# Mutating a minibinder against polymerase delta-interacting protein 2

The surface this binder covers is a stretch of beta strands and neighboring loops on flatworm polymerase delta-interacting protein 2, with a mix of aromatic, aliphatic and charged side chains. The binder has 66 residues in four helices. All structures and binding outcomes here are computed predictions, not measurements.

Target sequence: MTEGIRTTTVPFFMGRRLVVGERPEKYIRYWRYLIRLENLSSERVQLRERFWKVFSITGSLESVRGKGVVGMQPILAEDSPIFQYHSHVQVPVPWAHMWGSLRFERPNGSSFDVKIPSFPLCDRAYWSGNGNKPKEKVK

Starting binder: MSFEEELSEEELDELDRQAVEAAMRGDIERATRIRKRLFRGLGPERARAQYRENPELKEIHERYAQ

The two are predicted to dock like this:
């Protein structure tokens, strides 16, 4: 929680697909994630920017910066304190993490960053050795 | 290819958490060092599965498992 803004993040694994036509061939994994923002303060604030980091098992650290979220710059106020959205991300690895921050602006023009804790983009089948792992036929 | 002693899922999860925390602080050298330890502890089956799906991981794995 930052400055009275509570955040909730829920990732959903949507599957993997082989990227056809590239050499070498590789899988891309698709994720959706839900983000819920709740203003528990009495202060009217407006979401202005997003900052994301995606850290892969390869050690690659990618950054994304942009205005708003899902094409919007929502206002969170006492009479409308909740904004919830979902988005997508794709990663070319079976294991990654995502985190970042959202910049909010107060009516007086000052701003503050709300931290989004890391959430996993992790295909457990390749970590645990069960689940969605390709299996040899038994029989 | 050679591996150090294969780590349990719990040990791999802890190393992964530590690498993420280091990366979040901007300490990329530490994050990289922890990732090297993680790769060395995967064991051959996990490494082969990752390589099969994402071939660029083979070069990283071979570099780290030396």
């Amino acid at each position: 929680m930052t400055e009275g803004i509570r955040t909730t993040t829920v990732p959903f694994f949507m599957g993997r697909r082989l990227v056809v036509g590239e050499r070498p061939e590789k899988y891309i994994r698709y994720w959706r994630y839900l983000i819920r923002l709740e203003n528990l303060s009495s202060e009217r604030v407006q979401l202005r920017e997003r900052f994301w980091k995606v850290f892969s098992i390869t050690g690659s650290l990618e950054s994304v910066r942009g205005k708003g979220v899902v094409g919007m710059q929502p206002i969170l106020a006492e009479d409308s304190p909740i904004f919830q959205y979902h988005s997508h991300v794709q990663v070319p690895v079976p294991w990654a993490h995502m985190w970042g921050s959202l910049r909010f602006e107060r009516p007086n023009g000052s701003s503050f960053d709300v931290k989004i804790p890391s959430f996993p983009l992790c295909d457990r089948a390749y970590w645990s050795g069960n689940g969605n792992k390709p299996k040899e036929k038994v029989k | 290819m050679s591996f150090e002693e294969e780590l349990s899922e719990e040990e791999l999860d802890e190393l992964d958490r530590q690498a993420v925390e280091a990366a979040m602080r901007g300490d990329i050298e530490r994050a990289t060092r922890i990732r090297k330890r993680l790769f060395r502890g995967l064991g051959p089956e996990r490494a082969r599965a990752q390589y099969r799906e994402n071939p660029e991981l083979k070069e990283i794995h071979e570099r780290y498992a030396q």

Each round mutates the parent, the best design so far. Residues belong to the binder unless labelled as the target's.

## Round 1: L to R at position 12, R to E at position 46

Which binds more strongly, variant or parent?

Result: The parent, in the prediction.

L12 in helix 1 rests against target W127, while R46 in helix 3 hydrogen-bonds to that residue's backbone. The variant has no reliable placement. Glutamate cannot donate that bond, though either mutation could be responsible.

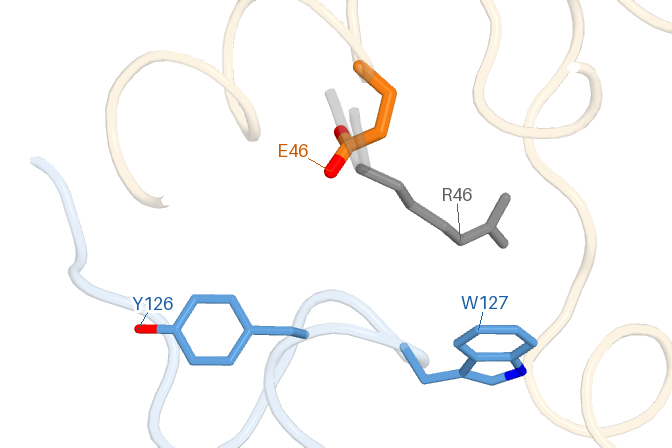
R to E at position 46, overlaid on the parent's pose near target Y126 and W127 (old side chain gray, new orange, target blue). Throughout, dashed lines are the polar contacts of just the one model drawn; the description keeps to bonds found in a majority of the models.

## Round 2: R to I at position 35, F to E at position 39

What's the verdict on this pair?

Result: Unfavorable, with much weaker predicted binding.

In helix 2, R35 touches target F55 and F39 touches target I57. No convincing complex emerges after mutation. Placing a charge beside the greasy isoleucine is one plausible cost.

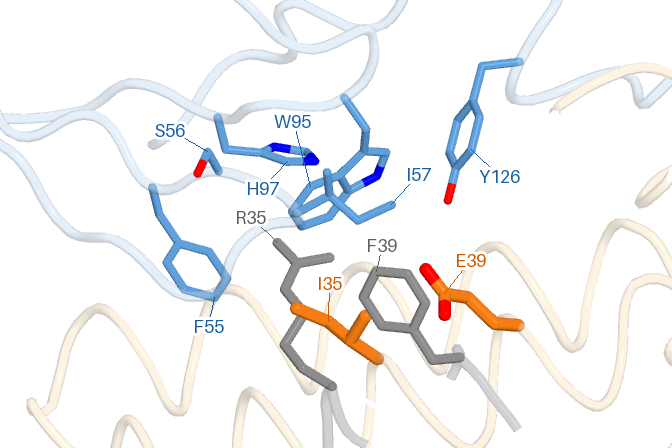
R to I at position 35 and F to E at position 39, near target F55 and I57.

## Round 3: D to Q at position 16, L to Y at position 57

Suppose both were present: would the binder be poorer?

Result: Yes, it is predicted to be poorer.

D16 in helix 1 hydrogen-bonds to target W95 and H97, and L57 in helix 4 meets target I57 and T58. The variant's position is uncertain; altered hydrogen bonding or tyrosine's bulk might be why.

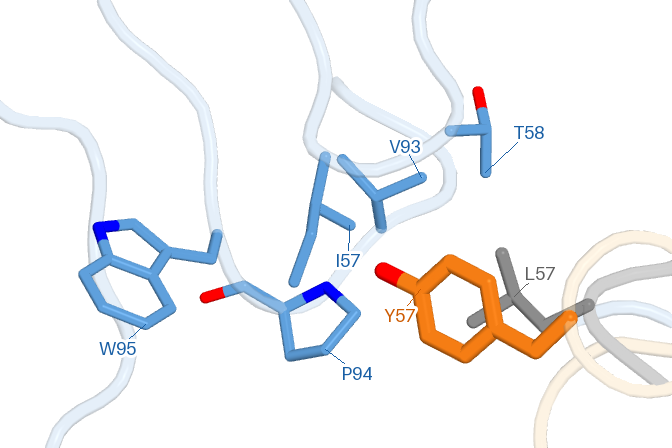
L to Y at position 57, near target I57, T58 and P94.

## Round 4: K to M at position 36

Is this a gain or a loss?

Result: Seemingly a large loss in predicted binding.

K36 in helix 2 has no lasting target contact, yet the methionine variant cannot be docked reliably. The contacts do not explain this.

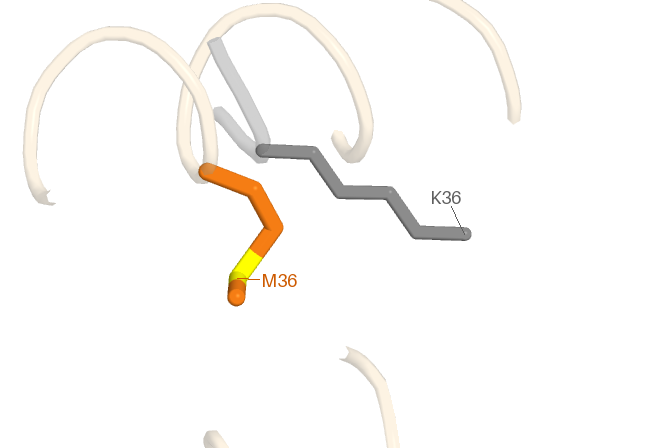
K to M at position 36, overlaid on the parent's pose, with no target residue nearby.

## Round 5: A to S at position 23, E to R at position 53

Say we introduce both: gain, loss or no change?

Result: A predicted loss.

A23 in helix 1 touches target F55. E53 in helix 3 forms salt bridges with target R16 and R29 and a hydrogen bond with target Y126. The variant finds no clear pose, plausibly because its new arginine repels those two.

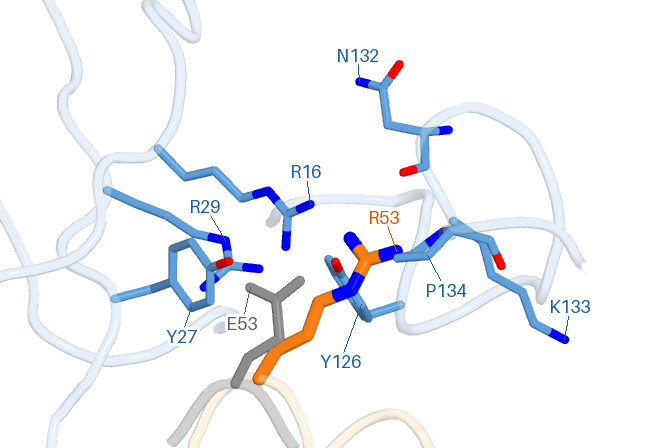
E to R at position 53, overlaid on the parent's pose near target R16, R29 and Y126.

## Round 6: R to L at position 35, E to S at position 56

Does this pair reduce affinity?

Result: Yes, predicted affinity falls.

R35 lies against target F55, whereas E56 in helix 4 has no regular partner. Again, a variant with a hydrophobic residue at 35 lacks a dependable pose, hinting that arginine matters, though neither round isolates it.

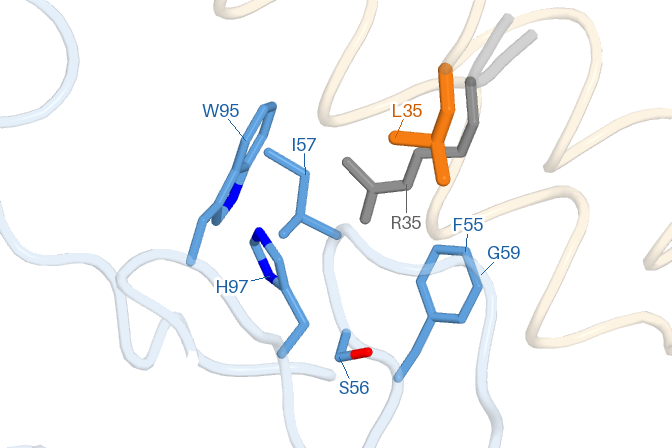
R to L at position 35, near target F55, I57 and G59.

## Round 7: E to M at position 9, E to Q at position 45

Which ranks as the stronger binder, variant or parent?

Result: Neither; they look equivalent in the model, so the parent stays.

Position 9 in helix 1 trades target S128 for W127, while position 45 in helix 3 remains uninvolved. The binder shifts: E56 gains a salt bridge to target R29, but E53 loses its bridge to target R16 and R46 its backbone bond. These changes may cancel.

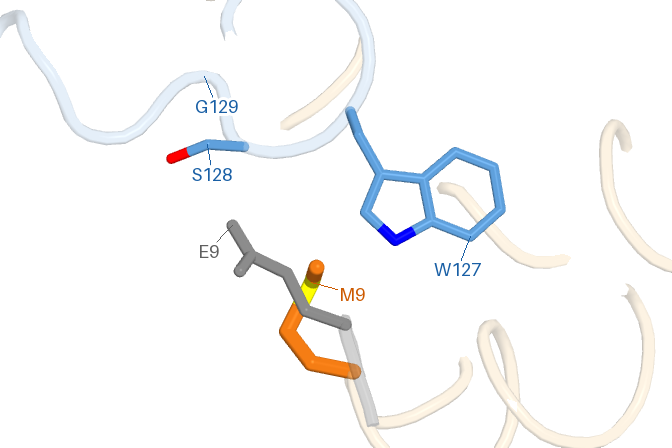
E to M at position 9, near target W127 and S128.

## Round 8: D to Q at position 16, N to M at position 54

What's the binding verdict here?

Result: Unfavorable, with weaker computed binding.

Loop residue N54 hydrogen-bonds to the backbone of target P92, which methionine's side chain cannot replicate. D16's bonds to target W95 and H97 are also at stake. Without a trustworthy pose, the blame cannot be divided.

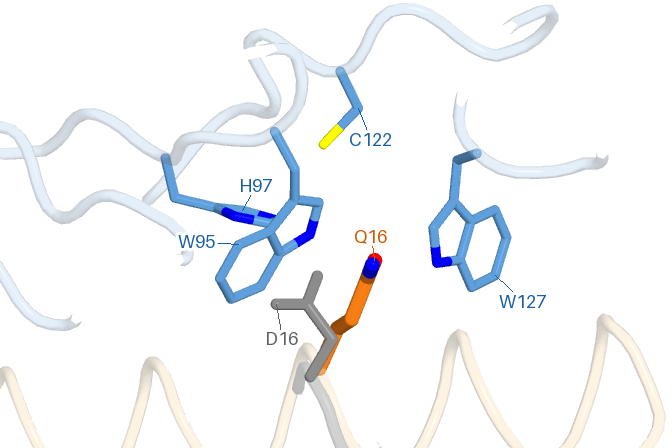
D to Q at position 16, near target W95 and H97.

## Round 9: D to W at position 16, N to D at position 54

With these in place, would the binder be poorer?

Result: No, it is predicted to be far better, and becomes the parent.

Where aspartate reached target W95 and H97, tryptophan also spreads across target F55, S56, I57, A96 and C122, still hydrogen-bonding to the histidine. R35 gains bonds to the backbone of target I57 and T58. D54 gives up the bond to target P92 and only grazes the surface. Burial of the broad indole ring probably drives the gain, although the mutations are not tested separately.

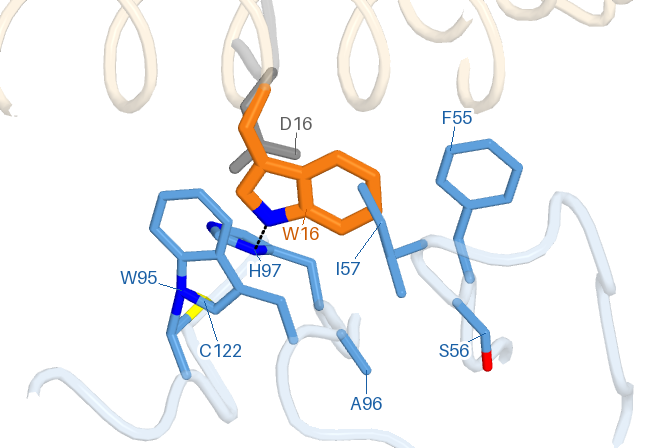
D to W at position 16, near target F55, I57, W95, H97 and C122.

## Round 10: F to M at position 39

Would you call this a gain or a loss?

Result: Seemingly a loss, as modelled.

Methionine still touches target I57, but a salt bridge between the current parent's E9 and target R124 disappears. A flexible chain may support the interface less well than a rigid ring.

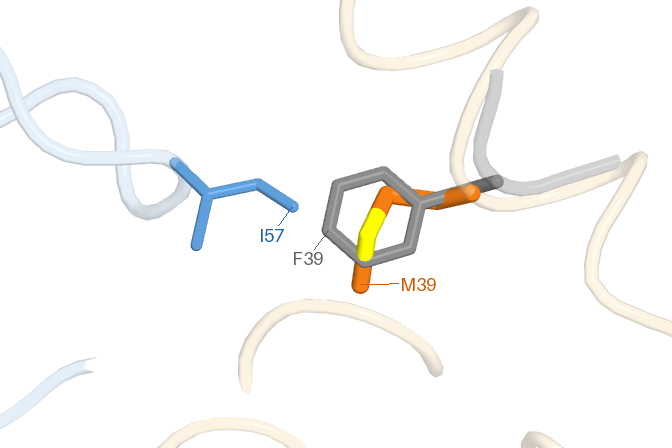
F to M at position 39, beside target I57.

## Round 11: R to S at position 46, R to L at position 52

Say we build these into helix 3: gain, loss or no change?

Result: A large predicted loss.

R46 leans on target W127 and bonds to its backbone; R52 has no consistent contact. The variant's placement is unresolved, perhaps because serine is too short to substitute for R46.

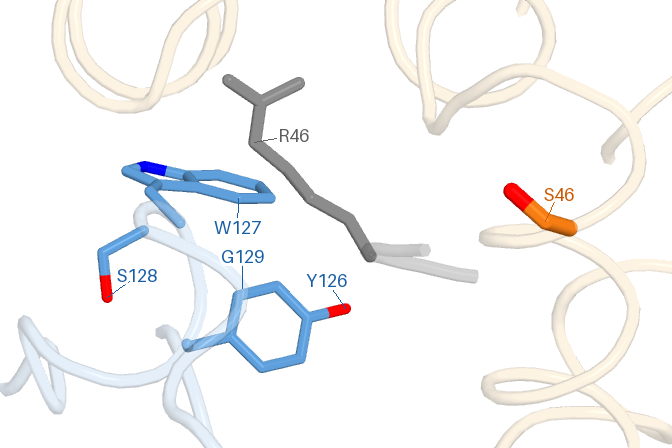
R to S at position 46, overlaid on the parent's pose near target Y126 and W127.

## Round 12: M to W at position 24

Does this lower affinity?

Result: Yes, predicted affinity drops sharply.

M24 in helix 1 fits against target W99 and S118. With tryptophan, no credible pose appears, suggesting that this spot cannot accommodate a bulky, rigid ring.

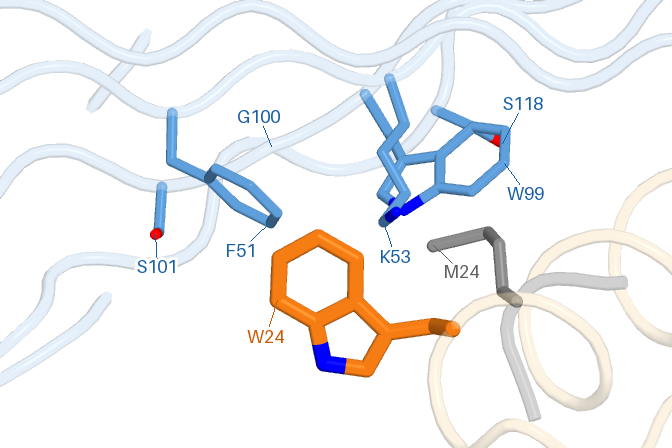
M to W at position 24, near target W99 and S118.

## Round 13: A to K at position 31

Which binds more tightly, variant or parent?

Result: The parent is expected to.

A31 in helix 2 only brushes target F55. Lysine makes fuller contact, but E9 and L12 lose touch with target W127, and E9's bridge to target R124 breaks. The local gain appears to cost helix 1 some grip.

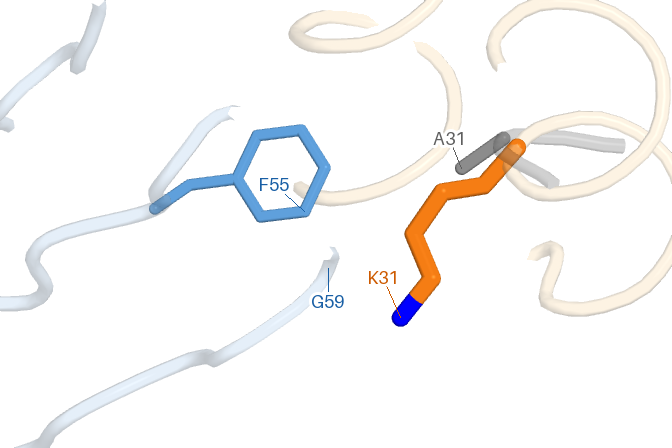
A to K at position 31, near target F55 and G59.

## Round 14: L to A at position 38, D to R at position 54

What's the verdict on these two?

Result: Unfavorable, with far weaker modelled binding.

L38 in helix 2 spans target I57 and W127, while D54 skims target R29, P92 and P94. The variant has no well-defined pose. Alanine may leave a hollow, and arginine may repel target R29.

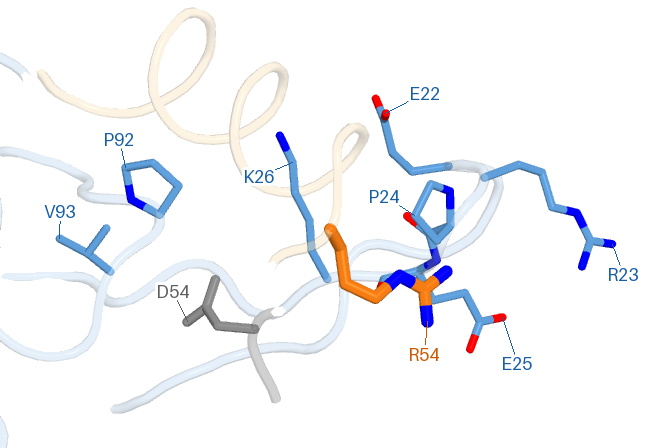
D to R at position 54, overlaid on the parent's pose near target E25, K26 and P92.

## Round 15: Q to L at position 50

Suppose leucine sat here: would the binder be poorer?

Result: No, it is predicted to be better, and is carried forward.

Q50 in helix 3 touches target Y126, whereas leucine has no persistent contact. Elsewhere, R35 adds contact with target T58. This hardly explains the gain, though leucine might stabilize the helix.

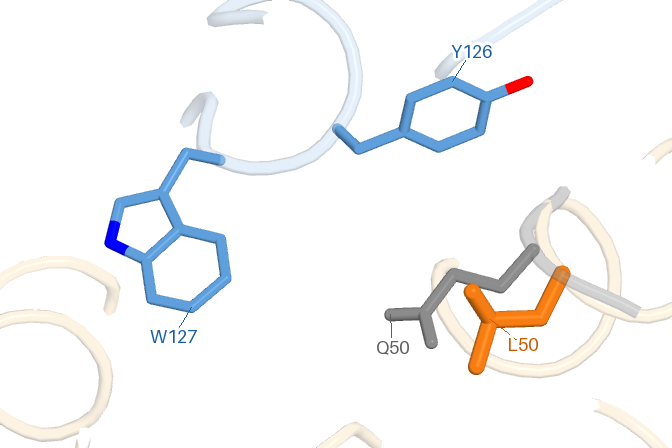
Q to L at position 50, near target Y126 and W127.

## Round 16: L to F at position 12, D to W at position 13

Is this pair a gain or a loss?

Result: Seemingly a gain in predicted binding, making this the parent.

Beforehand, L12 has no stable contact and D13 just reaches target R124. Now F12 and W13 both lie against target W95 and W127, with W13 also covering target C122 and R124. L50 meets target W95 too. Together, the rings probably bury more of this aromatic patch.

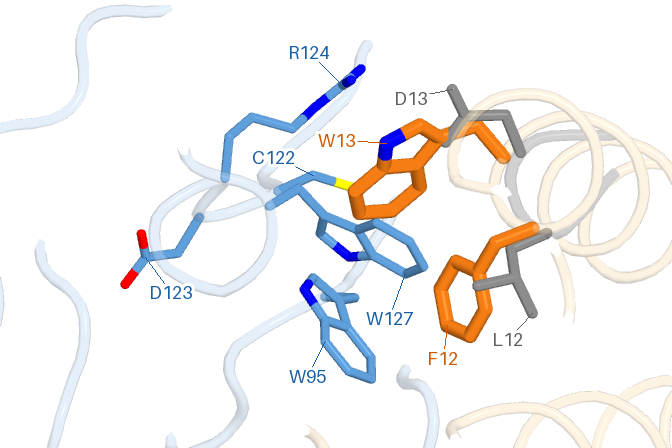
L to F at position 12 and D to W at position 13, near target W95, R124 and W127.

## Round 17: R to K at position 35, L to V at position 57

Do these mutations reduce affinity?

Result: Yes, computed affinity falls steeply.

Lysine keeps arginine's contacts with target F55, I57 and G59 but loses the hydrogen bonds to the backbone of target I57 and T58. The shorter valine keeps target P94 but loses target I57. Either arginine's forked hydrogen-bonding head or leucine's reach could be decisive.

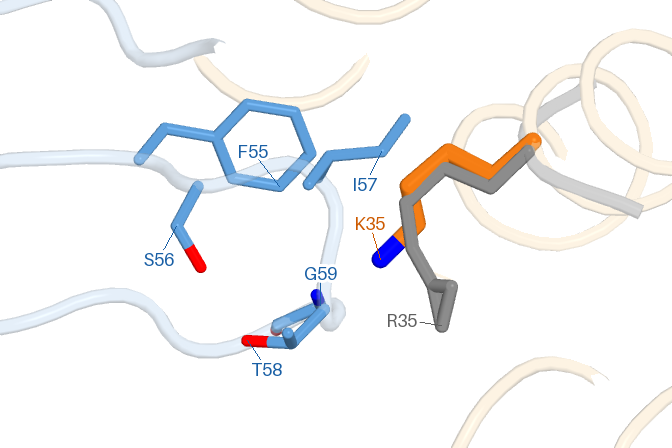
R to K at position 35, near target F55, I57, T58 and G59.

## The final design

The best design comes from round 16 and is predicted to bind far better than the start. It carries F12, W13, W16, L50 and D54.

Final sequence: MSFEEELSEEEFWELWRQAVEAAMRGDIERATRIRKRLFRGLGPERARALYREDPELKEIHERYAQ

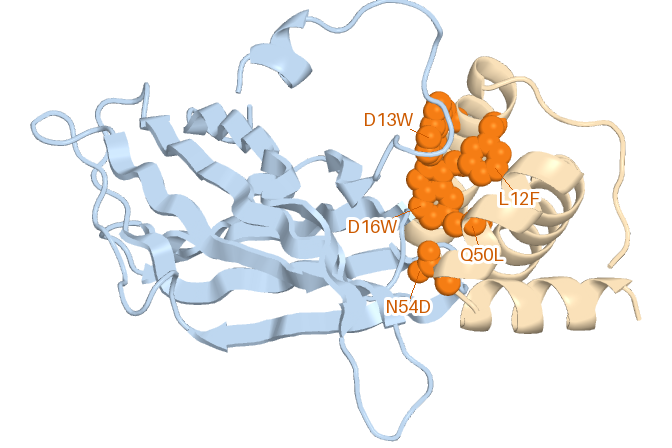
The final complex, with the target pale blue, the binder pale orange and mutated side chains as orange spheres.

## What this target wants

The predictions favor aromatic side chains on helix 1: tryptophan at 16 across target F55, W95 and H97, with F12 and W13 against target W95 and W127. Around them, they favor flexible M24, aromatic F39 and leucine at 50, and probably leucines at 38 and 57.

The polar preferences are less certain because they come from paired mutations. Arginines at 35 and 46 bond to the target's backbone, while acidic E53, D54 and E56 pair with target R16, R29 and K26, respectively, in the final model.

The predictions argue against tryptophan at 24, lysine at 31 and methionine at 36 or 39. More tentatively, they discourage replacing either backbone-binding arginine or putting positive charge at 53 or 54.